The target is ribosomal-protein-alanine N-acetyltransferase from Flavobacteriales.

Target sequence: MTEIRLEKYQSTDFEEYFSLVSDDEIMKYITGKGLNKDEAGKKFLSILRQSSVDAQLGYFKVFETSTNILLGDCKIVYNTHLERSLEIGYLLKKEFWQKGIGTLICAELIKGAREKFSDFKIIAIIDPENIPSRKLLEKFGFESYWKGIENDIPTEKLKMK

Starting nanobody binder, numbered sequentially along the chain: QVQLVETGGGLVQTGGSLRLSCKASGRDLSRYILGWFRQAPGKERDFVAKIGGTRGSTTYADSVKGRFTISRDNASNMVYLLMNNLKPEDTAVYYCAALLPIWRTYGPDDDWDYWGQGTQVTVSS

Backbone model:
């Protein structure tokens, strides 16, 4: 049985972060293309800052517990555009796609949100063509509430009832 | 090193027009969202307008819709803000900014990657 462990990013973790965001296929539904080191460096600083605002919120590395292999990362952060809401998301290395790991991550993030932030809405934001992510979110009771173009990117927003 | 340099600010009467320019150097910003922010004395910096690189989509703050127009020229690495029908409340330092859009999985992020030094716009009664 696959078991995962979440560890918040530290300032020394840039290379692990870069290994995810530099990959064109992983980033297909995000930026359309992997980030170079300068781009990733700028975003990593933002990630560290967002991770410092609350012990239970931020960006987390995802490890497989028994092997300590990095599977990807995930986030749960305040959403600044919808009151009293948290946004979740994740990235997985390509070799770990279609193995149920996204479901484990989503379940863990939702559990954490319900334990401390029970009155907050939980949202996710995806590319509308990312059908696997939509199906996963729908299994957890997320429903689409907005589609359009945001920041020049086709965007779908879903919220958990 | 990315640098954003604003020009075109100045003093203008109510109802007048100005065109701000921002030249980006140091890197190709064609994939970046380019935008304008402003900060009035004693207030926090406010969003004004942004324009996408890939699709050219535009977004405006409610307070400037219909009066301001953002545009860009990727060949020259320029972004512009045409400001018409100016009002005293438009008085502020205007900043150019650039953002690489990775927000879908990571959510909207108000931390823009690069900022200019700003240009003063003063609208007199």
């Amino acid at each position: 049985m696959t078991e995962i462990r979440l560890e918040k990013y530290q300032s020394t973790d840039f290379e692990e972060y870069f290994s995810l965001v530099s990959d064109d296929e992983i980033m297909k539904y995000i930026t359309g293309k992997g980030l170079n080191k300068d781009e990733a460096g700028k975003k990593f600083l933002s990630i560290l800052r967002q991770s410092s605002v609350d012990a239970q919120l931020g960006y987390f590395k995802v490890f497989e517990t028994s092997t300590n292999i990095l599977l990807g990362d995930c986030k749960i952060v305040y959403n600044t555009h919808l009151e009293r809401s948290l946004e979740i998301g994740y990235l997985l290395k390509k070799e770990f796609w279609q193995k149920g790991i996204g479901t484990l991550i989503c379940a863990e993030l939702i559990k954490g949100a319900r334990e401390k932030f029970s009155d907050f809405k939980i949202i996710a934001i995806i590319d509308p063509e990312n059908i696997p992510s939509r199906k996963l979110l729908e299994k957890f009771g997320f429903e689409s509430y907005w589609k359009g173009i945001e920041n020049d990117i086709p965007t779908e927003k879903l919220k958990m009832k | 090193q990315v640098q954003l340099v604003e020009t075109g600010g100045g003093l203008v009467q109510t109802g007048g027009s100005l065109r701000l320019s921002c030249k980006a150097s140091g890197r190709d910003l064609s994939r970046y969202i380019l935008g304008w922010f402003r900060q009035a004395p004693g207030k926090e910096r406010d969003f004004v307008a942004k324009i996408g690189g890939t699709r050219g989509s535009t977004t405006y703050a409610d307070s400037v819709k219909g009066r301001f127009t953002i545009s860009r020229d990727n060949a020259s690495n320029m972004v512009y803000l045409l400001m018409n029908n100016l009002k005293p409340e438009d008085t502020a330092v205007y900043y150019c900014a650039a953002l690489l859009p990775i927000w879908r999985t990571y959510g909207p992020d108000d931390d823009w990657d690069y900022w200019g030094q700003g240009t003063q716009v003063t609208v007199s009664s």

All structures and binding outcomes here are computed, not measured.

## Variant 1: positions 101 and 105

Should P to N at position 101 and T to D at position 105 be adopted, the target is predicted to be held about equally tightly. In CDR3, N101 rests against target I153 as proline did. T105 had no stable partner, whereas D105 forms a backbone hydrogen bond to target Y59 and a salt bridge with target K75, but lies near the like charge of target E87.

The pose shifts, bringing binder W103 against target I126 and D127 and breaking the backbone hydrogen bond from binder L100 to target K43. Gains and losses may cancel. The starting design remains the template, the best design so far, on which each new variant is built.

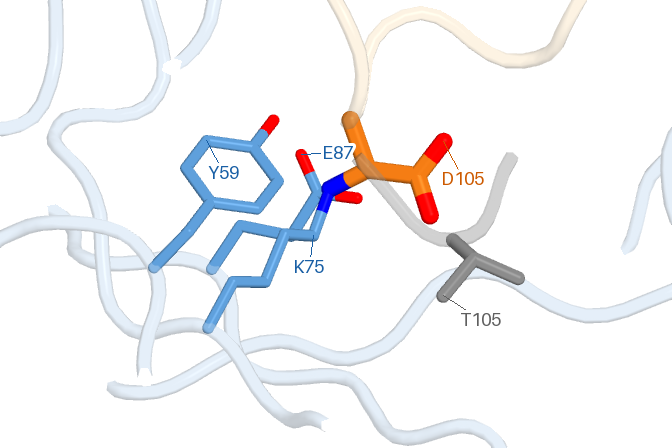
T to D at position 105, with the old side chain gray, the new one orange, and target Y59, K75 and E87 blue. Each close-up shows one of several predicted models, with close polar atoms joined by dashes; a bond that most other predictions lack is treated as absent in the text.

## Variant 2: position 104

For this binder, R to M at position 104 is predicted to be roughly binding-neutral. The CDR3 arginine only brushes the target around I30, I125 and I153, while methionine leans on target K43. Trading the charge for this contact brings no clear benefit, so the template stays.

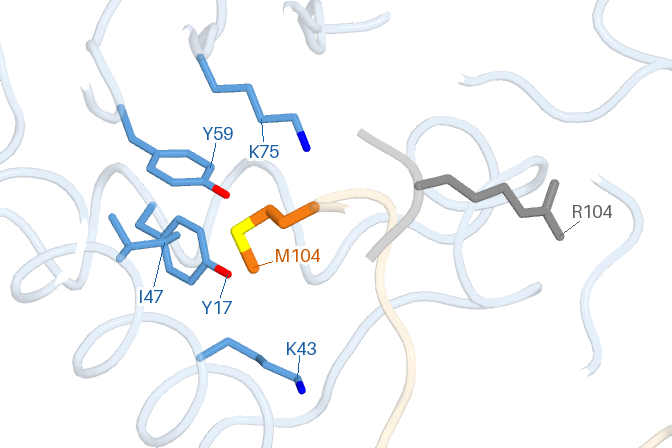
R to M at position 104, with target K43, I47, Y59 and K75.

## Variant 3: positions 102 and 103

There is reason to expect that I to F at position 102, together with W to L at position 103, makes binding much stronger. F102 keeps the isoleucine's contacts with target I30, T31, L35 and K43 and also reaches M27. W103 merely skimmed target K75 and E87, but L103 nestles among target I30, I125, I126 and T155, and its backbone hydrogen-bonds to that of I30.

Nearby, binder P101 gains a backbone hydrogen bond to target T31, while binder L100 loses its bond to target K43. CDR3 probably fits this largely hydrophobic patch better, although neither substitution can be credited alone. This variant becomes the template.

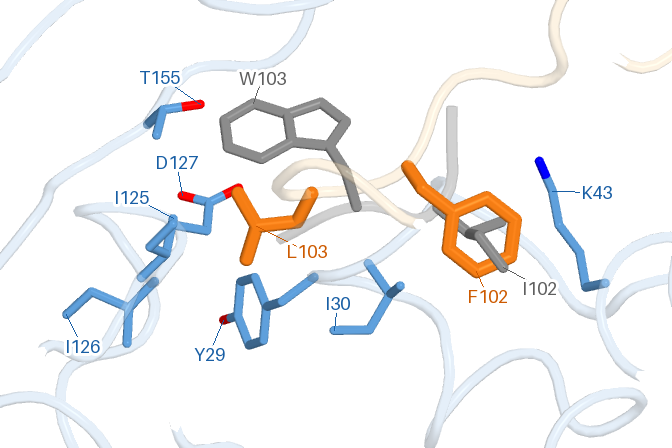
I to F at position 102 and W to L at position 103, with target I30, K43, I125, I126 and T155.

## Variant 4: position 103

Should L to I at position 103 be adopted, the modelled grip on the target will be about the same. Isoleucine preserves the backbone bond to target I30 and the packing against I30, I125 and I126, exchanging T155 for I153. The patch seems to accept either isomer, and the template keeps leucine.

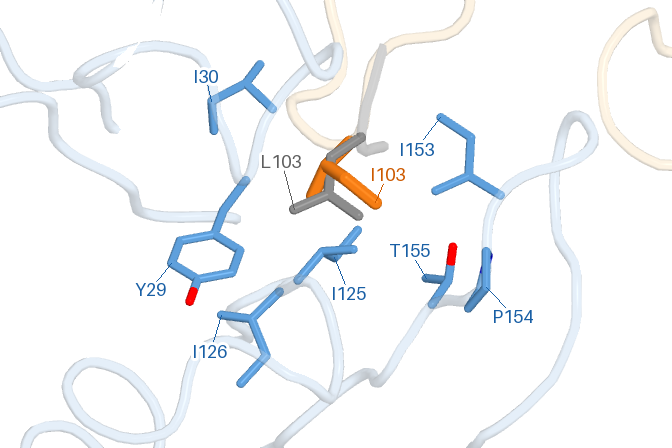
L to I at position 103, with target I30, I125, I126, I153 and T155.

## Variant 5: positions 102 and 106

For this binder, F to R at position 102 with Y to S at position 106 is predicted to hinder binding. Arginine gives up the phenylalanine's packing and puts a positive charge beside target K43. Serine loses the tyrosine's backbone hydrogen bond to target Q50.

Binder P101 also loses its bond to target T31, and binder D113 its packing against target K42. Charge in a hydrophobic site is a plausible cause, but the substitutions are not separated here. Neither is kept.

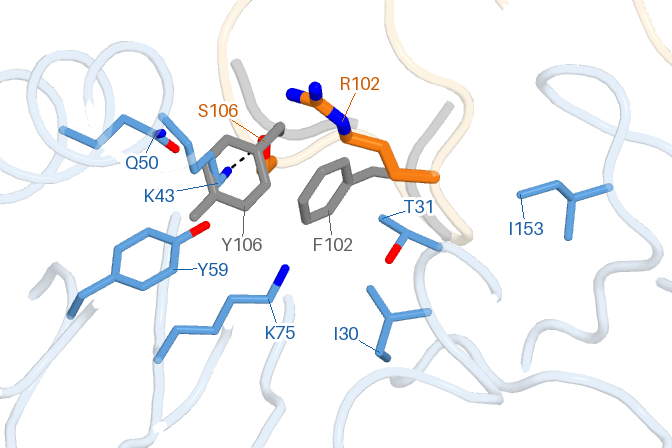
F to R at position 102 and Y to S at position 106, with target I30, T31, K43 and Q50.

## Variant 6: position 104

There is reason to expect that R to G at position 104 makes binding stronger. In the current template, arginine lies against target E87 and I125, which glycine hardly reaches, so direct contacts do not explain the gain. Since methionine was neutral on the earlier template, shedding bulk or freeing the backbone may matter more than removing charge. G104 joins the template.

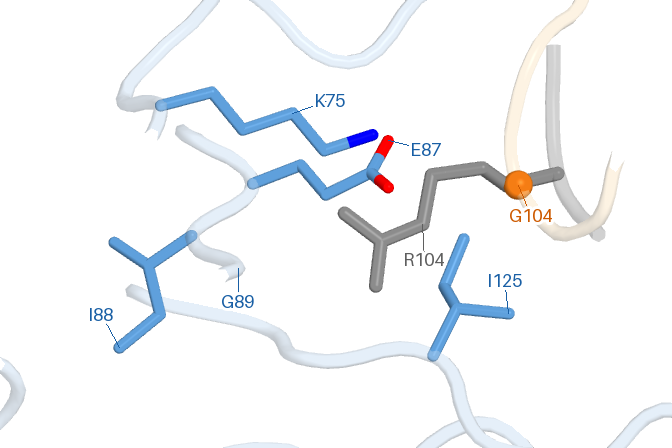
R to G at position 104, with target K75, E87 and I125.

## Variant 7: position 32

Should Y to R at position 32 be adopted, the target is expected to be held more weakly. In CDR1, a hydrogen bond to target E39 becomes a salt bridge, and binder D28 pairs with target K33 while approaching the like charge of E39. Meanwhile, binder G56 and S57 in CDR2 lose their backbone hydrogen bonds to target D152. These costs may outweigh the new charge pairs, and Y32 stays.

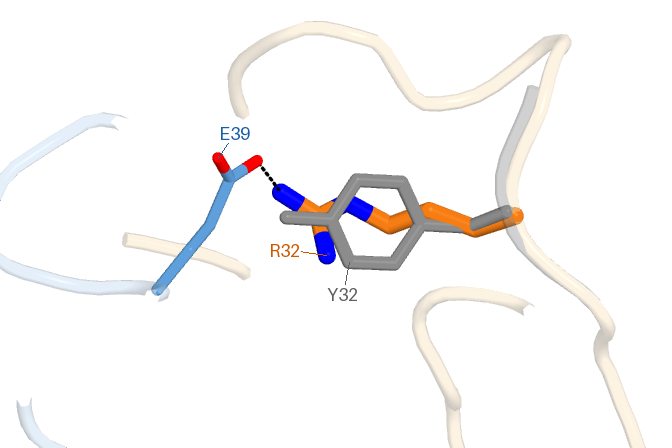
Y to R at position 32, with target E39.

## Variant 8: position 33

For this binder, I to L at position 33 is computed to help binding. Both CDR1 side chains sit against target N151, so the contacts offer no clear explanation. Leucine branches farther from the backbone and may simply fit more comfortably. L33 is carried into the template.

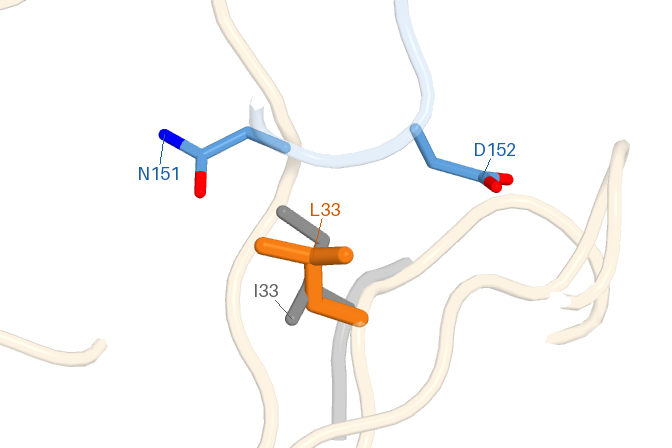
I to L at position 33, with target N151 and D152.

## Variant 9: position 105

There is reason to expect that T to S at position 105 makes binding neither appreciably stronger nor weaker. Threonine now hydrogen-bonds to target N79, whereas serine only grazes target Y59 and K75. That bond appears dispensable, though the template retains T105.

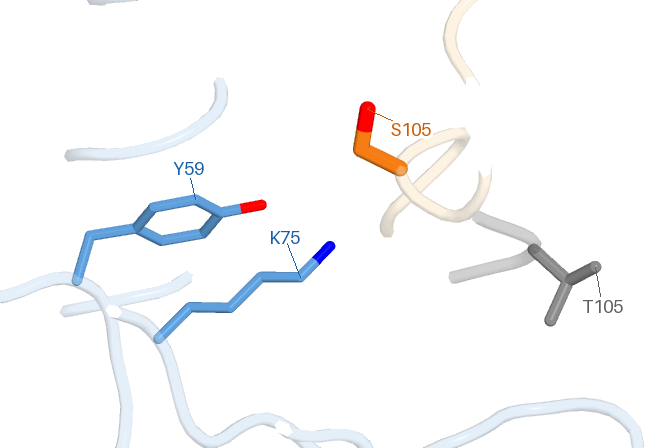
T to S at position 105, with target Y59 and K75.

## Variant 10: position 113

Should D to W at position 113 be adopted, the target is predicted to be held about as tightly as before. Near the end of CDR3, tryptophan keeps the contact with target K42 and adds E39. Binder R27 and P101 gain packing against target D38 and N151 respectively, but binder F102 slips off target I30. The exchange seems even, and D113 stays.

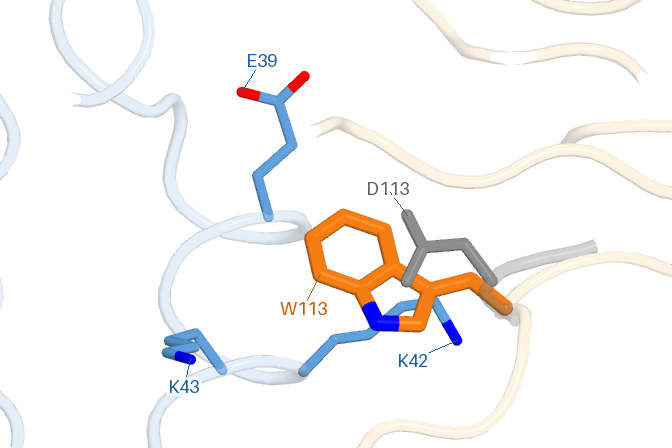
D to W at position 113, with target E39, K42 and K43.

## Variant 11: position 106

For this binder, Y to L at position 106 is modelled as essentially binding-neutral. Tyrosine makes only glancing contact with target Q50 in this template. Leucine meets target N151, and binder T105 settles against target T80, but these additions seem to count for little. The template is unchanged.

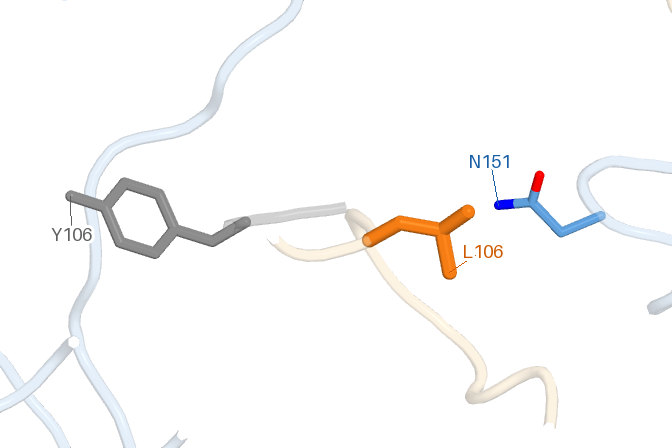
Y to L at position 106, with target N151.

## Variant 12: position 106

There is reason to expect that Y to F at position 106 leaves binding strength much as it is. Without its hydroxyl, the ring rests on target K43. Together with the leucine result, this suggests that the position tolerates different bulky side chains. Y106 is retained.

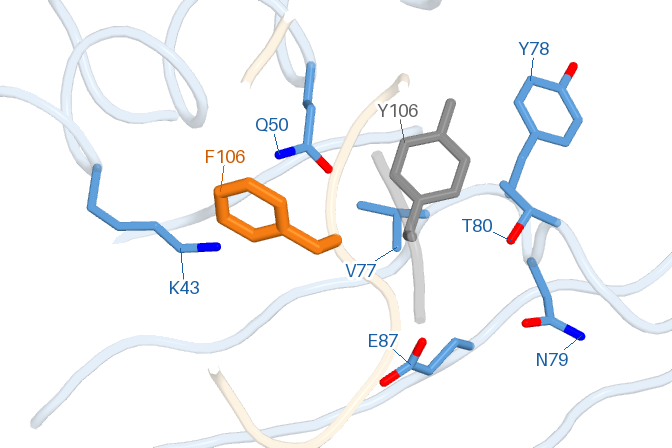
Y to F at position 106, with target K43, Q50 and N79.

## Variant 13: positions 33 and 50

Should L to H at position 33 and K to H at position 50 be adopted, the predicted hold on the target will be far weaker. H33 still touches target N151 and adds a hydrogen bond to its backbone, but the shorter H50 in CDR2 loses the lysine's hydrogen bond to that residue.

Binder R31 loses its salt bridge with target E39 and leaves target K33, whose like charge binder R27 now approaches. New packing by binder R55 and L100 apparently cannot compensate. Neither histidine can be blamed alone, and both are dropped.

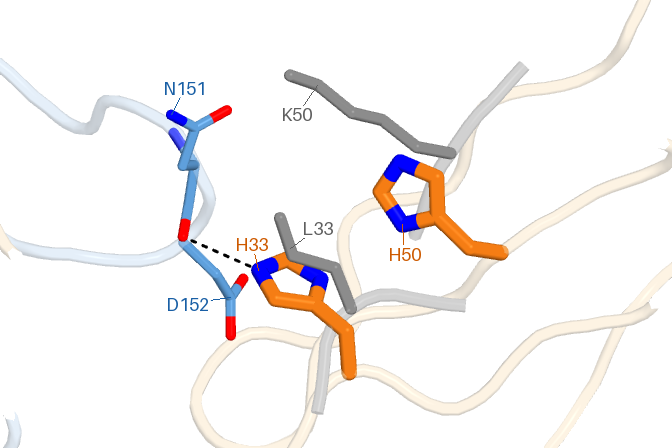
L to H at position 33 and K to H at position 50, with target N151 and D152.

## Variant 14: position 56

For this binder, G to Y at position 56 is expected to hinder binding. The backbone hydrogen bond to target D152 survives, and binder R55 gains contact with target I149, so the contacts leave the decline unexplained. This part of CDR2 may need a backbone shape that glycine adopts more easily. The template keeps G56.

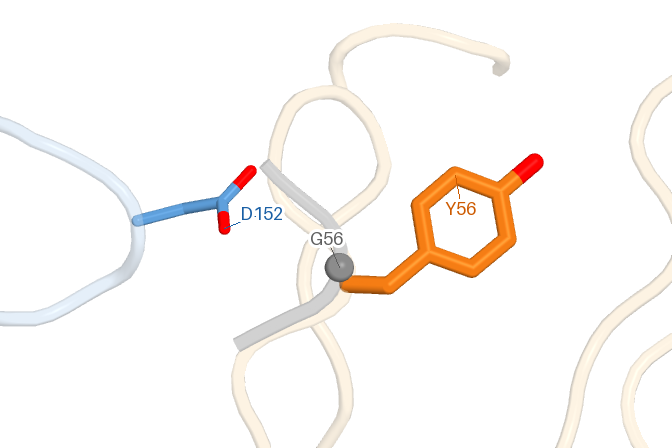
G to Y at position 56, with target D152.

## Variant 15: position 55

There is reason to expect that R to W at position 55 makes binding weaker. Tryptophan lies against target I149 and D152 and retains its own backbone bond to D152. However, the arginine's hydrogen bond to the D152 backbone and its contact with target P154 vanish, and binder S57 stops bonding to D152. Aromatic packing seems a poor replacement for this polar network, so R55 stays.

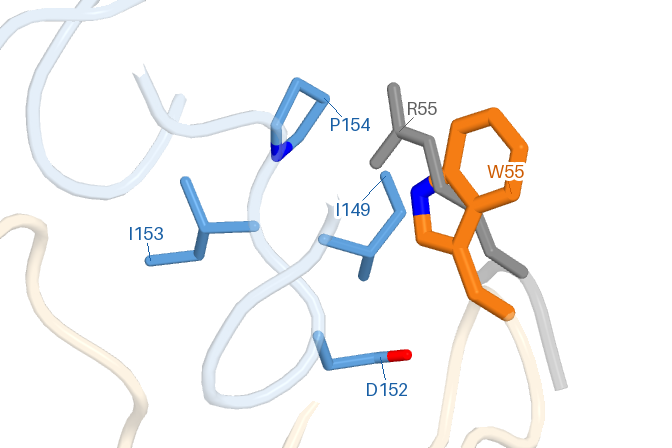
R to W at position 55, with target I149, D152 and P154.

## Variant 16: position 57

Should S to P at position 57 be adopted, the target is predicted to be held more weakly. Serine bonds to target D152 through both backbone and side chain, and proline, with neither an amide hydrogen nor a hydroxyl, loses these bonds. Binder G56 also releases D152. A new bond from binder T54 to D152 and contact between binder R55 and target I149 seem insufficient. S57 remains.

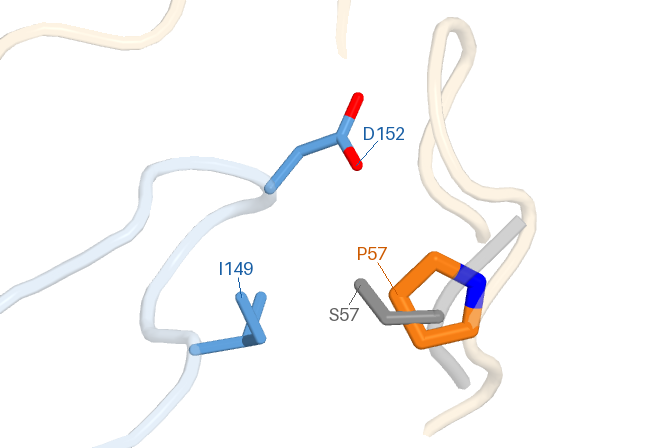
S to P at position 57, with target I149 and D152.

## Variant 17: position 102

For this binder, F to L at position 102 is computed to be about binding-neutral. Leucine still contacts target I30, T31 and K43 but misses M27 and L35. Binder P101 picks up a backbone hydrogen bond to target T31 and contact with target N151, perhaps compensating. An aromatic ring thus appears optional, though F102 stays in the template.

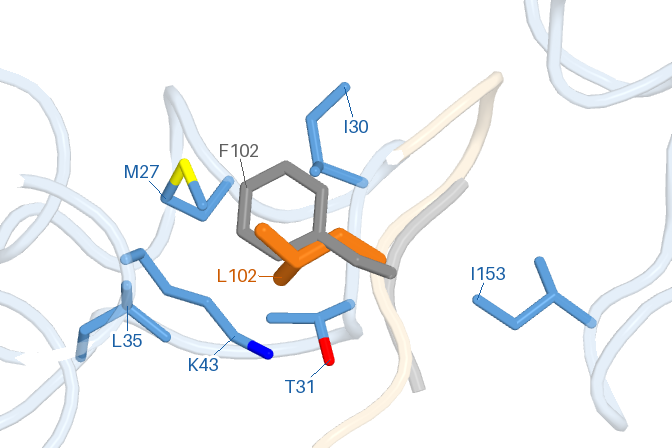
F to L at position 102, with target M27, I30, T31, L35 and K43.

## Variant 18: position 52

There is reason to expect that G to H at position 52 makes binding much weaker. Glycine scarcely meets target D152, while histidine presses against target N151 and D152 and hydrogen-bonds to the D152 backbone. Binder T54 gains a bond to D152 as well.

Yet binder R55, now against target I149, loses its bond to the D152 backbone and its contact with target P154, and binder R31 loses its salt bridge with target E39. The added bulk probably displaces better-placed neighbors. The template keeps G52.

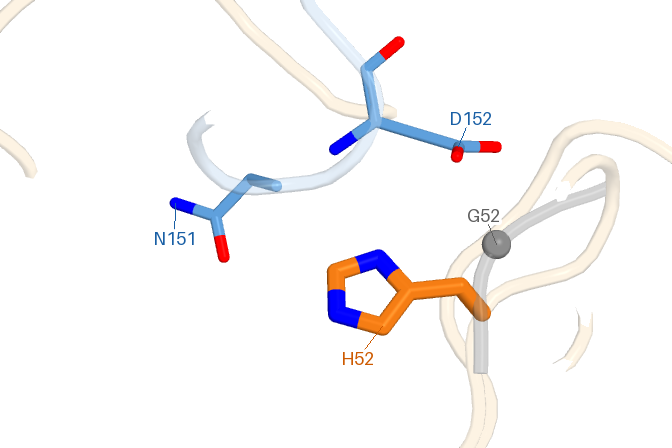
G to H at position 52, with target N151 and D152.

## What the predictions favor

The best design combines I to L at position 33, I to F at position 102, W to L at position 103 and R to G at position 104. It is predicted to bind far better than the starting nanobody, and its interface is modelled with confidence.

Final sequence: QVQLVETGGGLVQTGGSLRLSCKASGRDLSRYLLGWFRQAPGKERDFVAKIGGTRGSTTYADSVKGRFTISRDNASNMVYLLMNNLKPEDTAVYYCAALLPFLGTYGPDDDWDYWGQGTQVTVSS

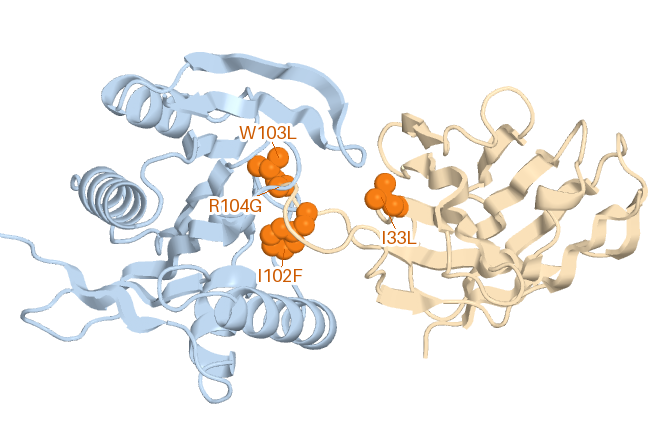
The final complex, with the target pale blue, the binder pale orange and the substituted side chains as orange spheres.

In CDR3, the predictions favor hydrophobic side chains against the target patch around I30, I125 and I126: phenylalanine or leucine at binder position 102 and leucine or isoleucine at 103, followed by glycine at 104. Positions 105, 106 and 113 are more permissive, and new contacts there bring no clear gain.

Around target N151 and D152, they favor binder L33 and K50, glycines at 52 and 56, and the hydrogen bonds of R55 and S57. Target D38 and E39 are partnered by binder R27, R31 and Y32, with tyrosine preferred to arginine at 32.

The predictions argue against bulk at the CDR2 glycines tested, tryptophan at 55, proline at 57, histidines at 33 and 50 together, and arginine at 102 combined with serine at 106. Above all, they favor keeping the hydrogen bonds around target D152 over adding contacts at their expense.